Exploring a minibinder's interface with a Streptomyces NUDIX hydrolase

The starting design is an 86-residue minibinder that lays its second strand alongside a strand of its target, a NUDIX hydrolase from Streptomyces. All structures here are computer models, and every effect on binding is predicted from them rather than measured.

Target sequence: MQTERDHFTDPPPRRLGALGIIRNSAGAVLMTEKASDALRGEERKPWFHPGGCVEENEPLLDGLVRNVSAKLGITPKPGRLLAVHHMYDQQHKTHLSKEGINFLFDCGVIDEDTPFVFGGSIQGALWMLPDELDEHLTPFTAARTHAALRALSGGDVEVLAGHPL

Starting binder: GRVKVVIHYYELLGIKKGRPMKRLVSITVELPADSPDLPFFREYRARIEALAARMRASSDAAEQAALQAETRALAERVLERQRALQ

In silico complex, binder last:
């Protein structure tokens, strides 16, 4: 008889993330730039949604506010869920990124000249228009951004699954 | 006490389909409130922020390149002064 995992008391580990979709009045999406050493030598595009990992027993929206505040020095006003990204294990040159789930939330519109204070290994930011996403983002980051924008335009919340490259 | 001077500016990554791709970056300088260097950093913040405002208002490629060059020169002076204080 095989021993089965008790998912109520010993669940398989999954990392949770909460990410913000922040736009300017032109409809561009704010992307943050990870510092070179935070990329761990991987040859990948450095642009990611603001946000980060949710801690044990931390509500998703609290984790979103904490991470955006730490990385950009602003207090976001989270709105509704726009997209869910189920990320399978992804092998990189230097590490294995483990399975996780990212939740993308609307954080509204802010002025393009909003003063940021960068932290948490963030070295800059860029406002990307929707037609610039595919050139500058990894395919999966671009896909989840487009899904979030579709939800903002009246679409349903989409659930995407796959590798984050 | 101590005060922070945060200086925001753009780094031009290129122009795509007539639109400048501007990377927003910052320099944070923390000084004693009575530091003799505080006027220098506040003056450069004002000059750099004025250039950033002009870069936001411009759609001209040559003007963007000129504004970026001027911004880079001022930002380098800020970084040099900051390093000298450390």
């Amino acid at each position: 008889m095989q021993t089965e995992r008790d998912h109520f008391t010993d669940p398989p580990p999954r990392r949770l993330g909460a990410l913000g979709i922040i736009r300017n009045s032109a409809g561009a999406v704010l992307m943050t730039e990870k510092a070179s050493d935070a990329l761990r030598g991987e040859e990948r595009k450095p642009w990611f949604h603001p946000g980060g990992c949710v801690e044990e027993n931390e509500p998703l929206l609290d984790g979103l506010v904490r991470n955006v505040s730490a990385k950009l020095g602003i207090t976001p006003k989270p709105g509704r869920l726009l997209a869910v990204h189920h990320m399978y294990d992804q092998q990189h040159k230097t590490h294995l990124s483990k399975e996780g789930i990212n939740f993308l939330f609307d954080c509204g519109v802010i002025d393009e000249d909003t003063p940021f204070v960068f932290g948490g290994s963030i070295q800059g930011a860029l406002w990307m228009l929707p037609d610039e996403l595919d050139e500058h983002l990894t395919p999966f980051t671009a896909a989840r951004t487009h899904a979030a924008l579709r939800a903002l335009s009246g679409g349903d919340v989409e659930v995407l699954a796959g590798h984050p490259l | 006490g101590r005060v922070k001077v945060v200086i925001h500016y753009y780094e031009l990554l290129g122009i795509k389909k007539g639109r400048p791709m501007k990377r927003l970056v910052s320099i944070t300088v923390e000084l004693p409130a009575d530091s003799p260097d505080l006027p220098f950093f506040r003056e450069y913040r004002a000059r750099i922020e004025a250039l950033a405002a002009r870069m936001r208002a411009s759609s001209d490629a040559a003007e963007q390149a000129a504004l970026q060059a001027e911004t880079r020169a001022l930002a380098e002076r800020v970084l040099e002064r900051q390093r000298a204080l450390q």

Binder Leu24 pairs backbone to backbone with target Ala125 and rests against target Phe116. Along the same binder strand, Ser26 meets target Phe118, Met21 sits among target Leu126, Glu132 and His136, and Arg19 and Arg23 form salt bridges with target Glu132 and Glu33, respectively. From the binder's first strand, His8 hydrogen-bonds to the backbone of target Phe116 and Lys16 pairs with target Glu135. Arg56, in the binder's first helix, leans on target Glu112 and Asp113.

Each mutant is made from, and compared with, the best design so far, called the incumbent. Substitutions are always in the binder.

What happens with arginine in place of Lys22 and histidine in place of Arg23?

Result: The pair is predicted to impair binding severely. Lys22 only grazes target Ala125 and Leu126, whereas Arg23 has its salt bridge to target Glu33. A shorter, mostly neutral histidine would probably give up that attraction, but the mutant cannot be placed reliably on the target, and this comparison does not separate the substitutions.

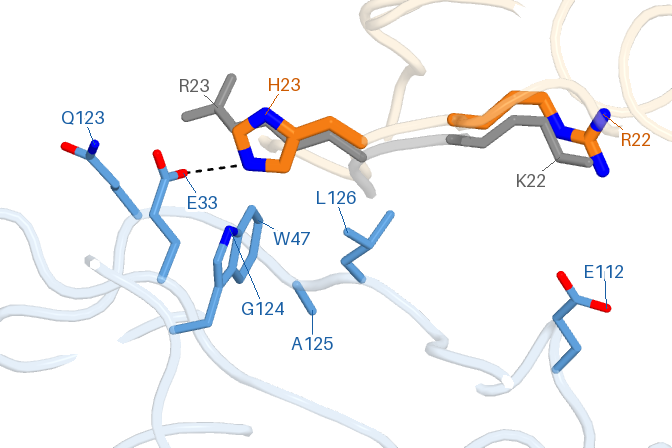
Arginine in place of Lys22 and histidine in place of Arg23 near target Glu33, Ala125 and Leu126, with old side chains gray, new ones orange and target residues blue. Throughout, dashed lines are the polar contacts of just the one model drawn; the text goes by what most predictions agree on, which may be fewer bonds.

How does the design fare with lysine in place of Arg19?

Result: It ranks far lower, with no dependable bound arrangement. Besides pairing with target Glu132, Arg19 lies against target Leu129 and hydrogen-bonds to the backbone of target Trp127. Lysine keeps the charge, which suggests that arginine's reach and its ability to donate hydrogen bonds in several directions matter here.

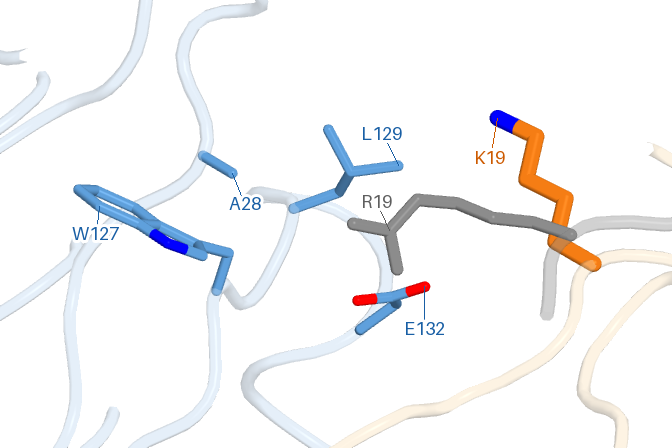
Lysine in place of Arg19, beside target Trp127, Leu129 and Glu132.

What about isoleucine in place of Arg19?

Result: This is computed to be strongly unfavorable, and the binder's placement is again uncertain. Isoleucine offers a nonpolar surface to target Leu129, but its short, branched side chain can supply neither the salt bridge nor the hydrogen bond, a likely reason for the drop.

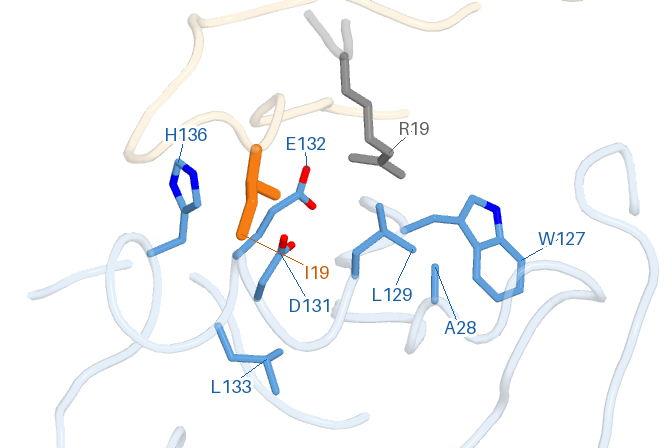
Isoleucine in place of Arg19, overlaid on the incumbent's pose near target Trp127, Leu129 and Glu132.

What does glutamine in place of Val25 do?

Result: The modelled interface improves, and this mutant becomes the incumbent. Either side chain at this second-strand position only brushes target Phe118, Gln123 and Gly124. Elsewhere, binder Lys17 gains a salt bridge to target Asp131, while binder Arg56 leaves target Glu112 and Asp113. The local contacts do not explain the gain.

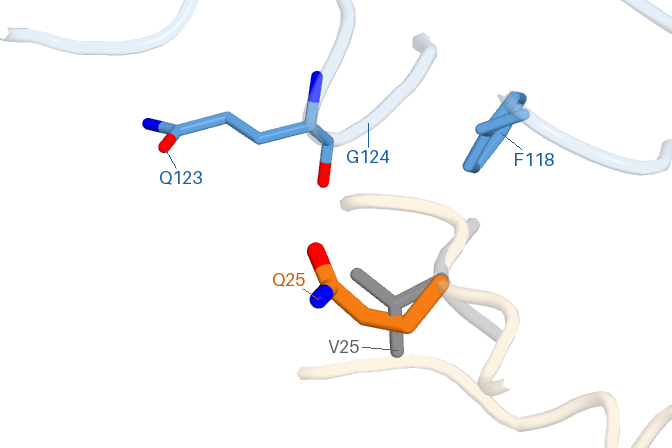
Glutamine in place of Val25, with target Phe118, Gln123 and Gly124.

What is the effect of phenylalanine in place of Lys22?

Result: It is predicted to be harmful. Like the lysine, the ring makes only glancing contact with target Ala125 and Leu126, so it seems to add hydrophobic bulk without finding a place to bury it. A new salt bridge from binder Arg56 to target Asp113 does not make up the difference.

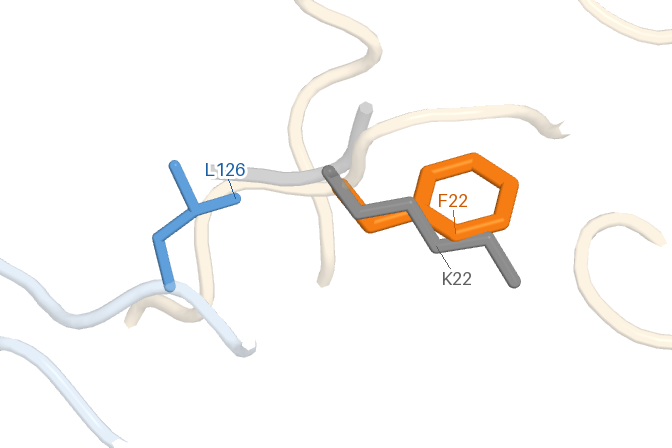
Phenylalanine in place of Lys22, next to target Leu126.

How do phenylalanine in place of Leu24 and methionine in place of Ser26 fare together?

Result: The mutant ranks much lower and yields no trustworthy complex. In the incumbent, Leu24 nestles against target Phe116 and Ala125, while Ser26 touches target Phe118 and hydrogen-bonds to its backbone. Larger side chains may crowd the paired strands, and methionine lacks serine's hydroxyl, but either substitution could be responsible.

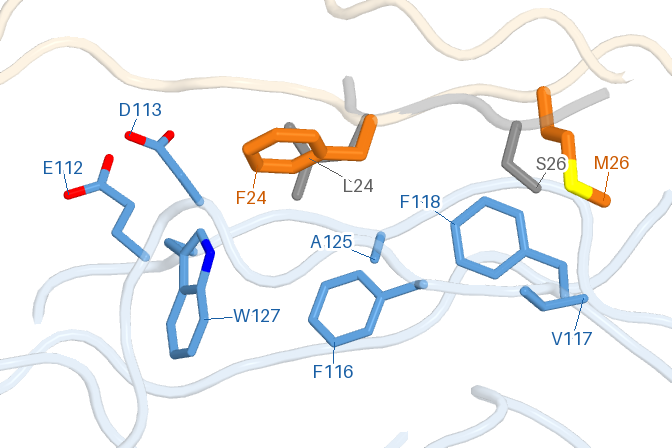
Phenylalanine in place of Leu24 and methionine in place of Ser26, near target Phe116, Phe118 and Ala125.

What follows from alanine in place of Lys16?

Result: The modelled interface deteriorates sharply. The salt bridge to target Glu135 disappears, and alanine's methyl group scarcely reaches that residue or target His136. Binder Lys17 also parts from target Asp131, although binder Arg23 gains a hydrogen bond to the backbone of target Gln123 and binder Arg56 meets target Asp113. Alanine appears too small to engage this target helix.

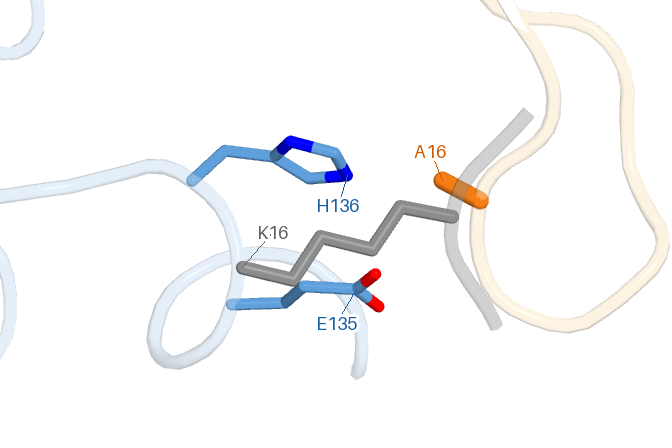
Alanine in place of Lys16 near target Glu135 and His136, with the incumbent overlaid on the mutant's pose.

And glutamate in place of Lys17?

Result: Predicted binding is greatly impaired, and no convincing bound structure emerges. Lys17 reaches from a binder loop to form a salt bridge with target Asp131. Reversing its charge would bring like charges together beside an already acidic stretch of the target, so repulsion is a plausible cause.

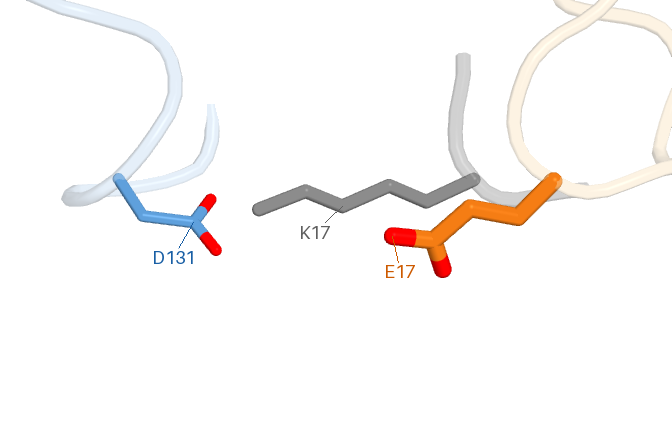
Glutamate in place of Lys17, overlaid on the incumbent's pose beside target Asp131.

What comes of asparagine in place of His8 together with aspartate in place of Pro32?

Result: The combination is computed to be favorable, and both substitutions join Gln25 in the incumbent. Asn8 does what histidine does, touching target Pro115 and hydrogen-bonding to the backbone of target Phe116. Binder position 32 has no lasting target contact before or after. Binder Arg19 now presses against target Glu132 and binder Arg56 returns to target Glu112 and Asp113, while binder Lys17 loses its salt bridge. The binder may be seated a little differently, but neither substitution can be credited alone.

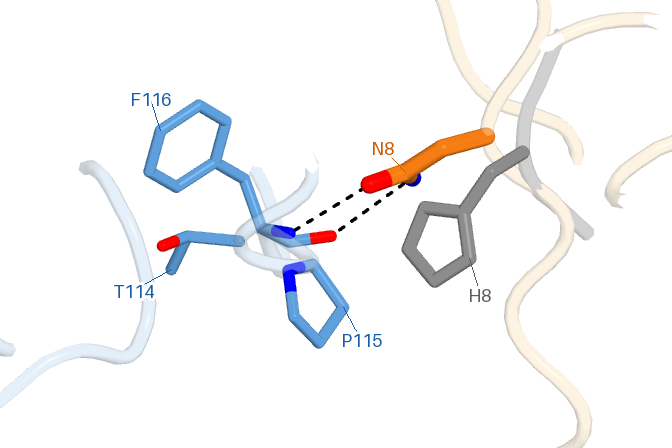
Asparagine in place of His8, with target Thr114, Pro115 and Phe116.

How does tyrosine in place of Lys16 compare?

Result: It is predicted to be harmless, ranking about level, and the incumbent stays. The ring settles against target His136 instead of pairing with target Glu135. Binder Arg19 loses its hydrogen bond to target Trp127 and its packing against target Glu132, but gains a salt bridge to target Asp131. Binder Lys17 and Ser26 add hydrogen bonds to the target backbone. Set beside the alanine mutant, this suggests that aromatic packing on the helix, with these adjustments, can stand in for the charge pair.

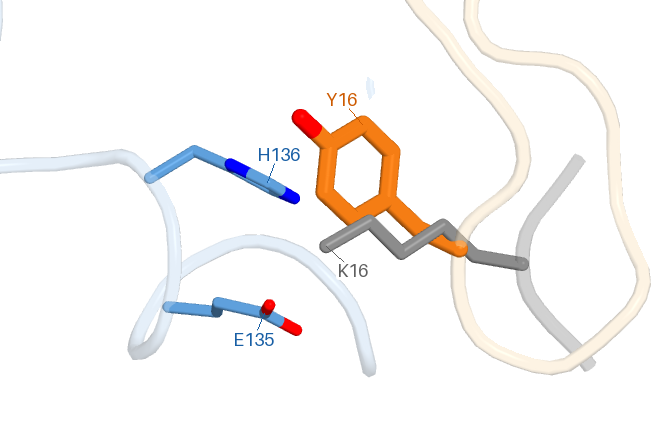
Tyrosine in place of Lys16, beside target Glu135 and His136.

What does histidine in place of Arg23 do on its own?

Result: This mutant ranks far below the incumbent. Histidine hydrogen-bonds to target Glu33 and touches target Trp47, but the salt bridge is gone, and binder Arg19 and Arg56 lose packing too. A neutral hydrogen bond seems a poor exchange for the charge pair, and this substitution may be enough to account for the first mutant's decline.

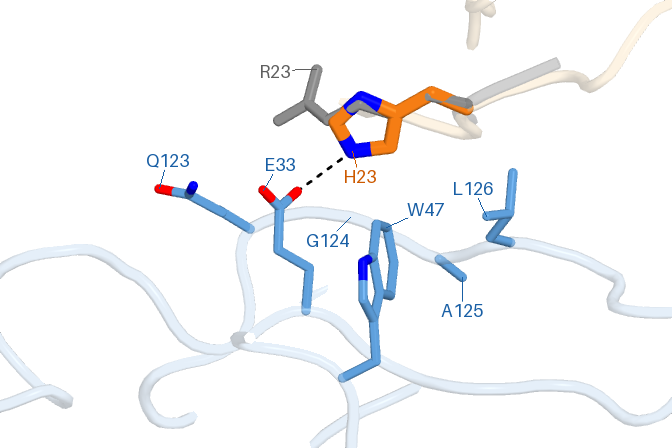
Histidine in place of Arg23, near target Glu33 and Trp47.

Over on the binder's first helix, what happens with tyrosine in place of Arg56?

Result: The change is computed to be highly unfavorable. Arginine lies along target Glu112 and Asp113, whereas tyrosine finds no stable partner. Binder Asn8 also loses its hydrogen bond to target Phe116, though binder Ser26 gains one there. A rigid, uncharged ring is probably a poor match for this acidic loop.

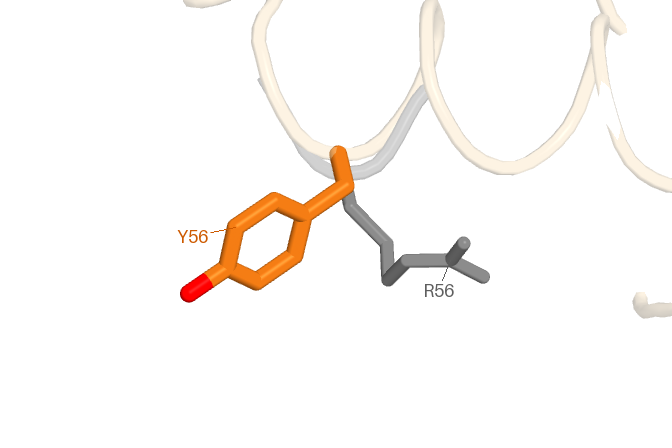
Tyrosine in place of Arg56, with the incumbent overlaid on the mutant's pose and no target residue close enough to draw.

What about lysine in place of Arg56?

Result: It ranks lower. Lysine forms a salt bridge with target Asp113 but gives up arginine's packing across target Glu112 and Asp113, and binder Arg19 loses its packing against target Glu132. Charge alone appears insufficient, perhaps because arginine's broad, flat tip covers the loop better.

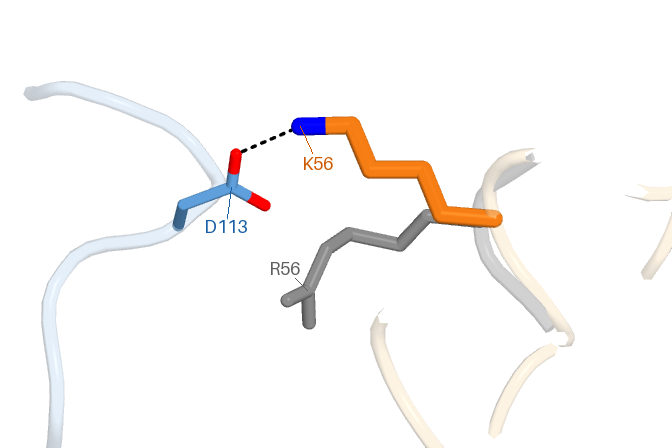
Lysine in place of Arg56 near target Asp113, with the incumbent overlaid on the mutant's pose.

And leucine in place of Arg56?

Result: Leucine is predicted to impair binding. Shorter and nonpolar, it keeps no consistent contact with the acidic loop. Binder Asn8 loses its hydrogen bond and binder Lys16 and Arg19 lose packing, although binder Lys17 and Ser26 gain polar contacts. The contacts do not show why leucine costs less than tyrosine.

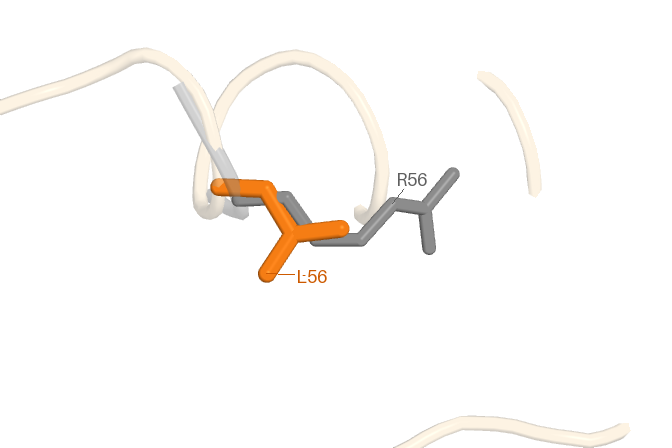
Leucine in place of Arg56, with the incumbent overlaid on the mutant's pose and no target residue within drawing range.

How does the interface respond to asparagine in place of Lys16 and arginine in place of Met21?

Result: The modelled interface deteriorates greatly. Both new side chains turn to target Glu132, Asn16 with a hydrogen bond and Arg21 with a salt bridge, and Arg21 also hydrogen-bonds to target His136. Gone are the pairing with target Glu135 and methionine's snug fit among target Leu126, Glu132 and His136. Binder Arg19 switches from target Glu132 to target Glu112. The newcomers may be displacing it, though their separate effects are unknown.

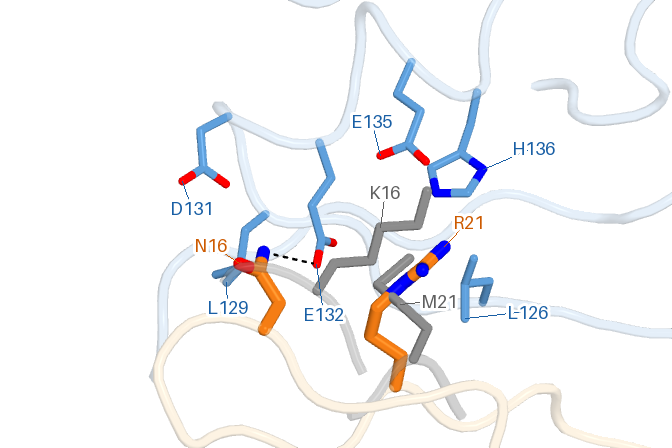
Asparagine in place of Lys16 and arginine in place of Met21, with target Leu126, Glu132, Glu135 and His136.

What happens when arginine in place of Asn8 accompanies lysine in place of Arg19?

Result: The pair is predicted to be very harmful, leaving the bound position unresolved. Arginine may be too long to reproduce the hydrogen bond from binder Asn8 to target Phe116. However, lysine at position 19 causes a large drop by itself in the starting design, so this says little about Arg8.

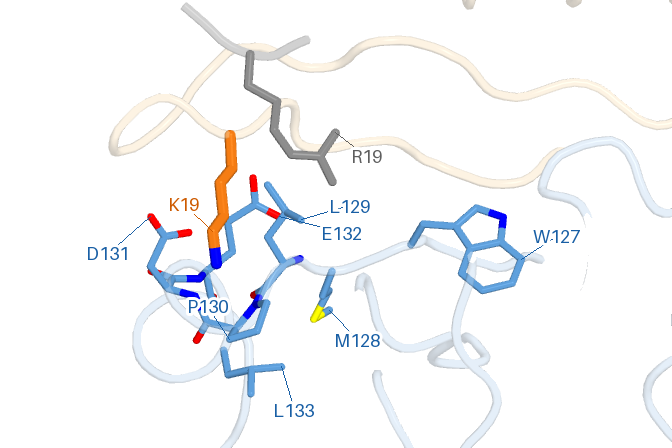
Lysine in place of Arg19, overlaid on the incumbent's pose near target Trp127, Leu129 and Glu132.

What is the effect of proline in place of Leu24?

Result: The mutant ranks far lower and cannot be positioned with confidence. Leu24 fits against target Phe116, Phe118 and Ala125 while pairing with the backbone of the last. Proline has no amide hydrogen and tends to distort strands, so it probably disrupts both the pairing and the packing.

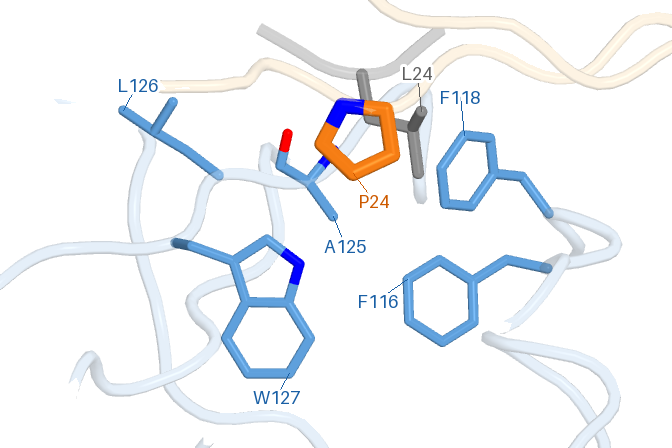
Proline in place of Leu24, near target Phe116, Phe118 and Ala125.

What is the effect of isoleucine in place of Leu24?

Result: It is predicted to improve binding and is carried forward. Ile24 keeps the contacts with target Phe116, Phe118 and Ala125, including the backbone hydrogen bond, and binder Ser26 gains a hydrogen bond to the backbone of target Phe116. Isoleucine branches close to the backbone and favors strand geometry, which may steady this segment without adding bulk.

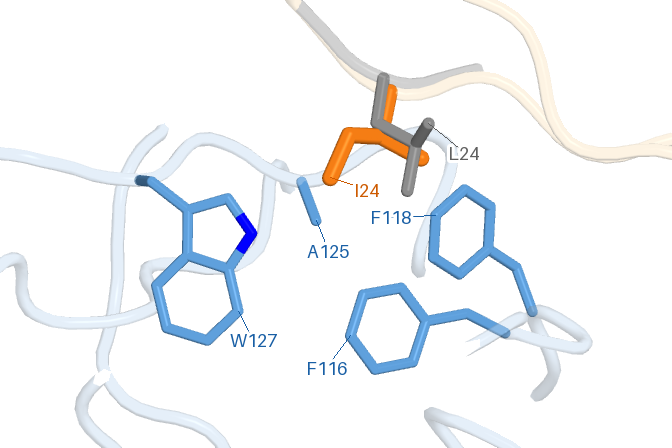
Isoleucine in place of Leu24, near target Phe116, Phe118 and Ala125.

This mutant is the best design overall, carrying asparagine in place of His8, isoleucine in place of Leu24, glutamine in place of Val25 and aspartate in place of Pro32. It ranks far higher than the start, and its interface is predicted with confidence.

Final binder: GRVKVVINYYELLGIKKGRPMKRIQSITVELDADSPDLPFFREYRARIEALAARMRASSDAAEQAALQAETRALAERVLERQRALQ

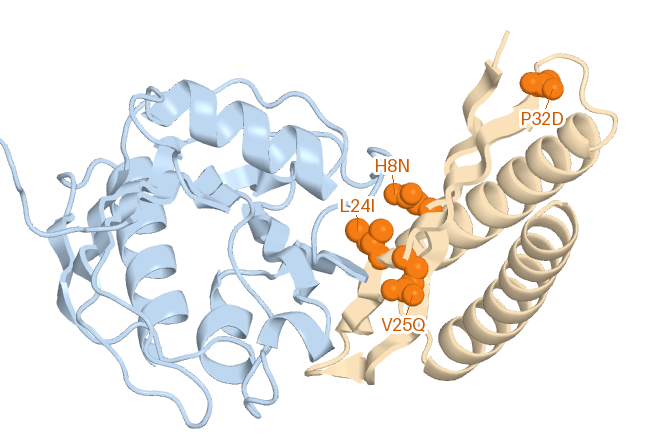
The whole final complex, with the target pale blue, the binder pale orange and side chains that differ from the start as orange spheres.

For this target, the predictions favor a binder strand that pairs with the backbone of target Ala125 and presents a medium-sized hydrophobic side chain to target Phe116 and Phe118, with isoleucine the best tried at binder position 24. Nearby, the compact polar side chains of binder Asn8 and Ser26 hydrogen-bond to the target backbone, and binder Val6 covers target Val117. Binder Gln25 is preferred to valine for unclear reasons, and the contribution of binder Asp32 cannot be separated from that of Asn8.

Around this center, the predictions favor arginine at binder positions 19, 23 and 56, facing target Glu132, Glu33 and the Glu112 and Asp113 loop, respectively. Binder position 16 appears to need a side chain long enough to reach the target helix, either lysine or tyrosine. Binder Met21 supplies nonpolar packing beside it, although it is never varied alone.

The binder changes to avoid, by these predictions, are replacing those arginines (even with lysine at 19 or 56), trimming position 16 to alanine, and placing glutamate at 17, phenylalanine at 22 or proline at 24. Enlarging positions 24 and 26 together is also computed to be unfavorable, as is combining asparagine at 16 with arginine at 21.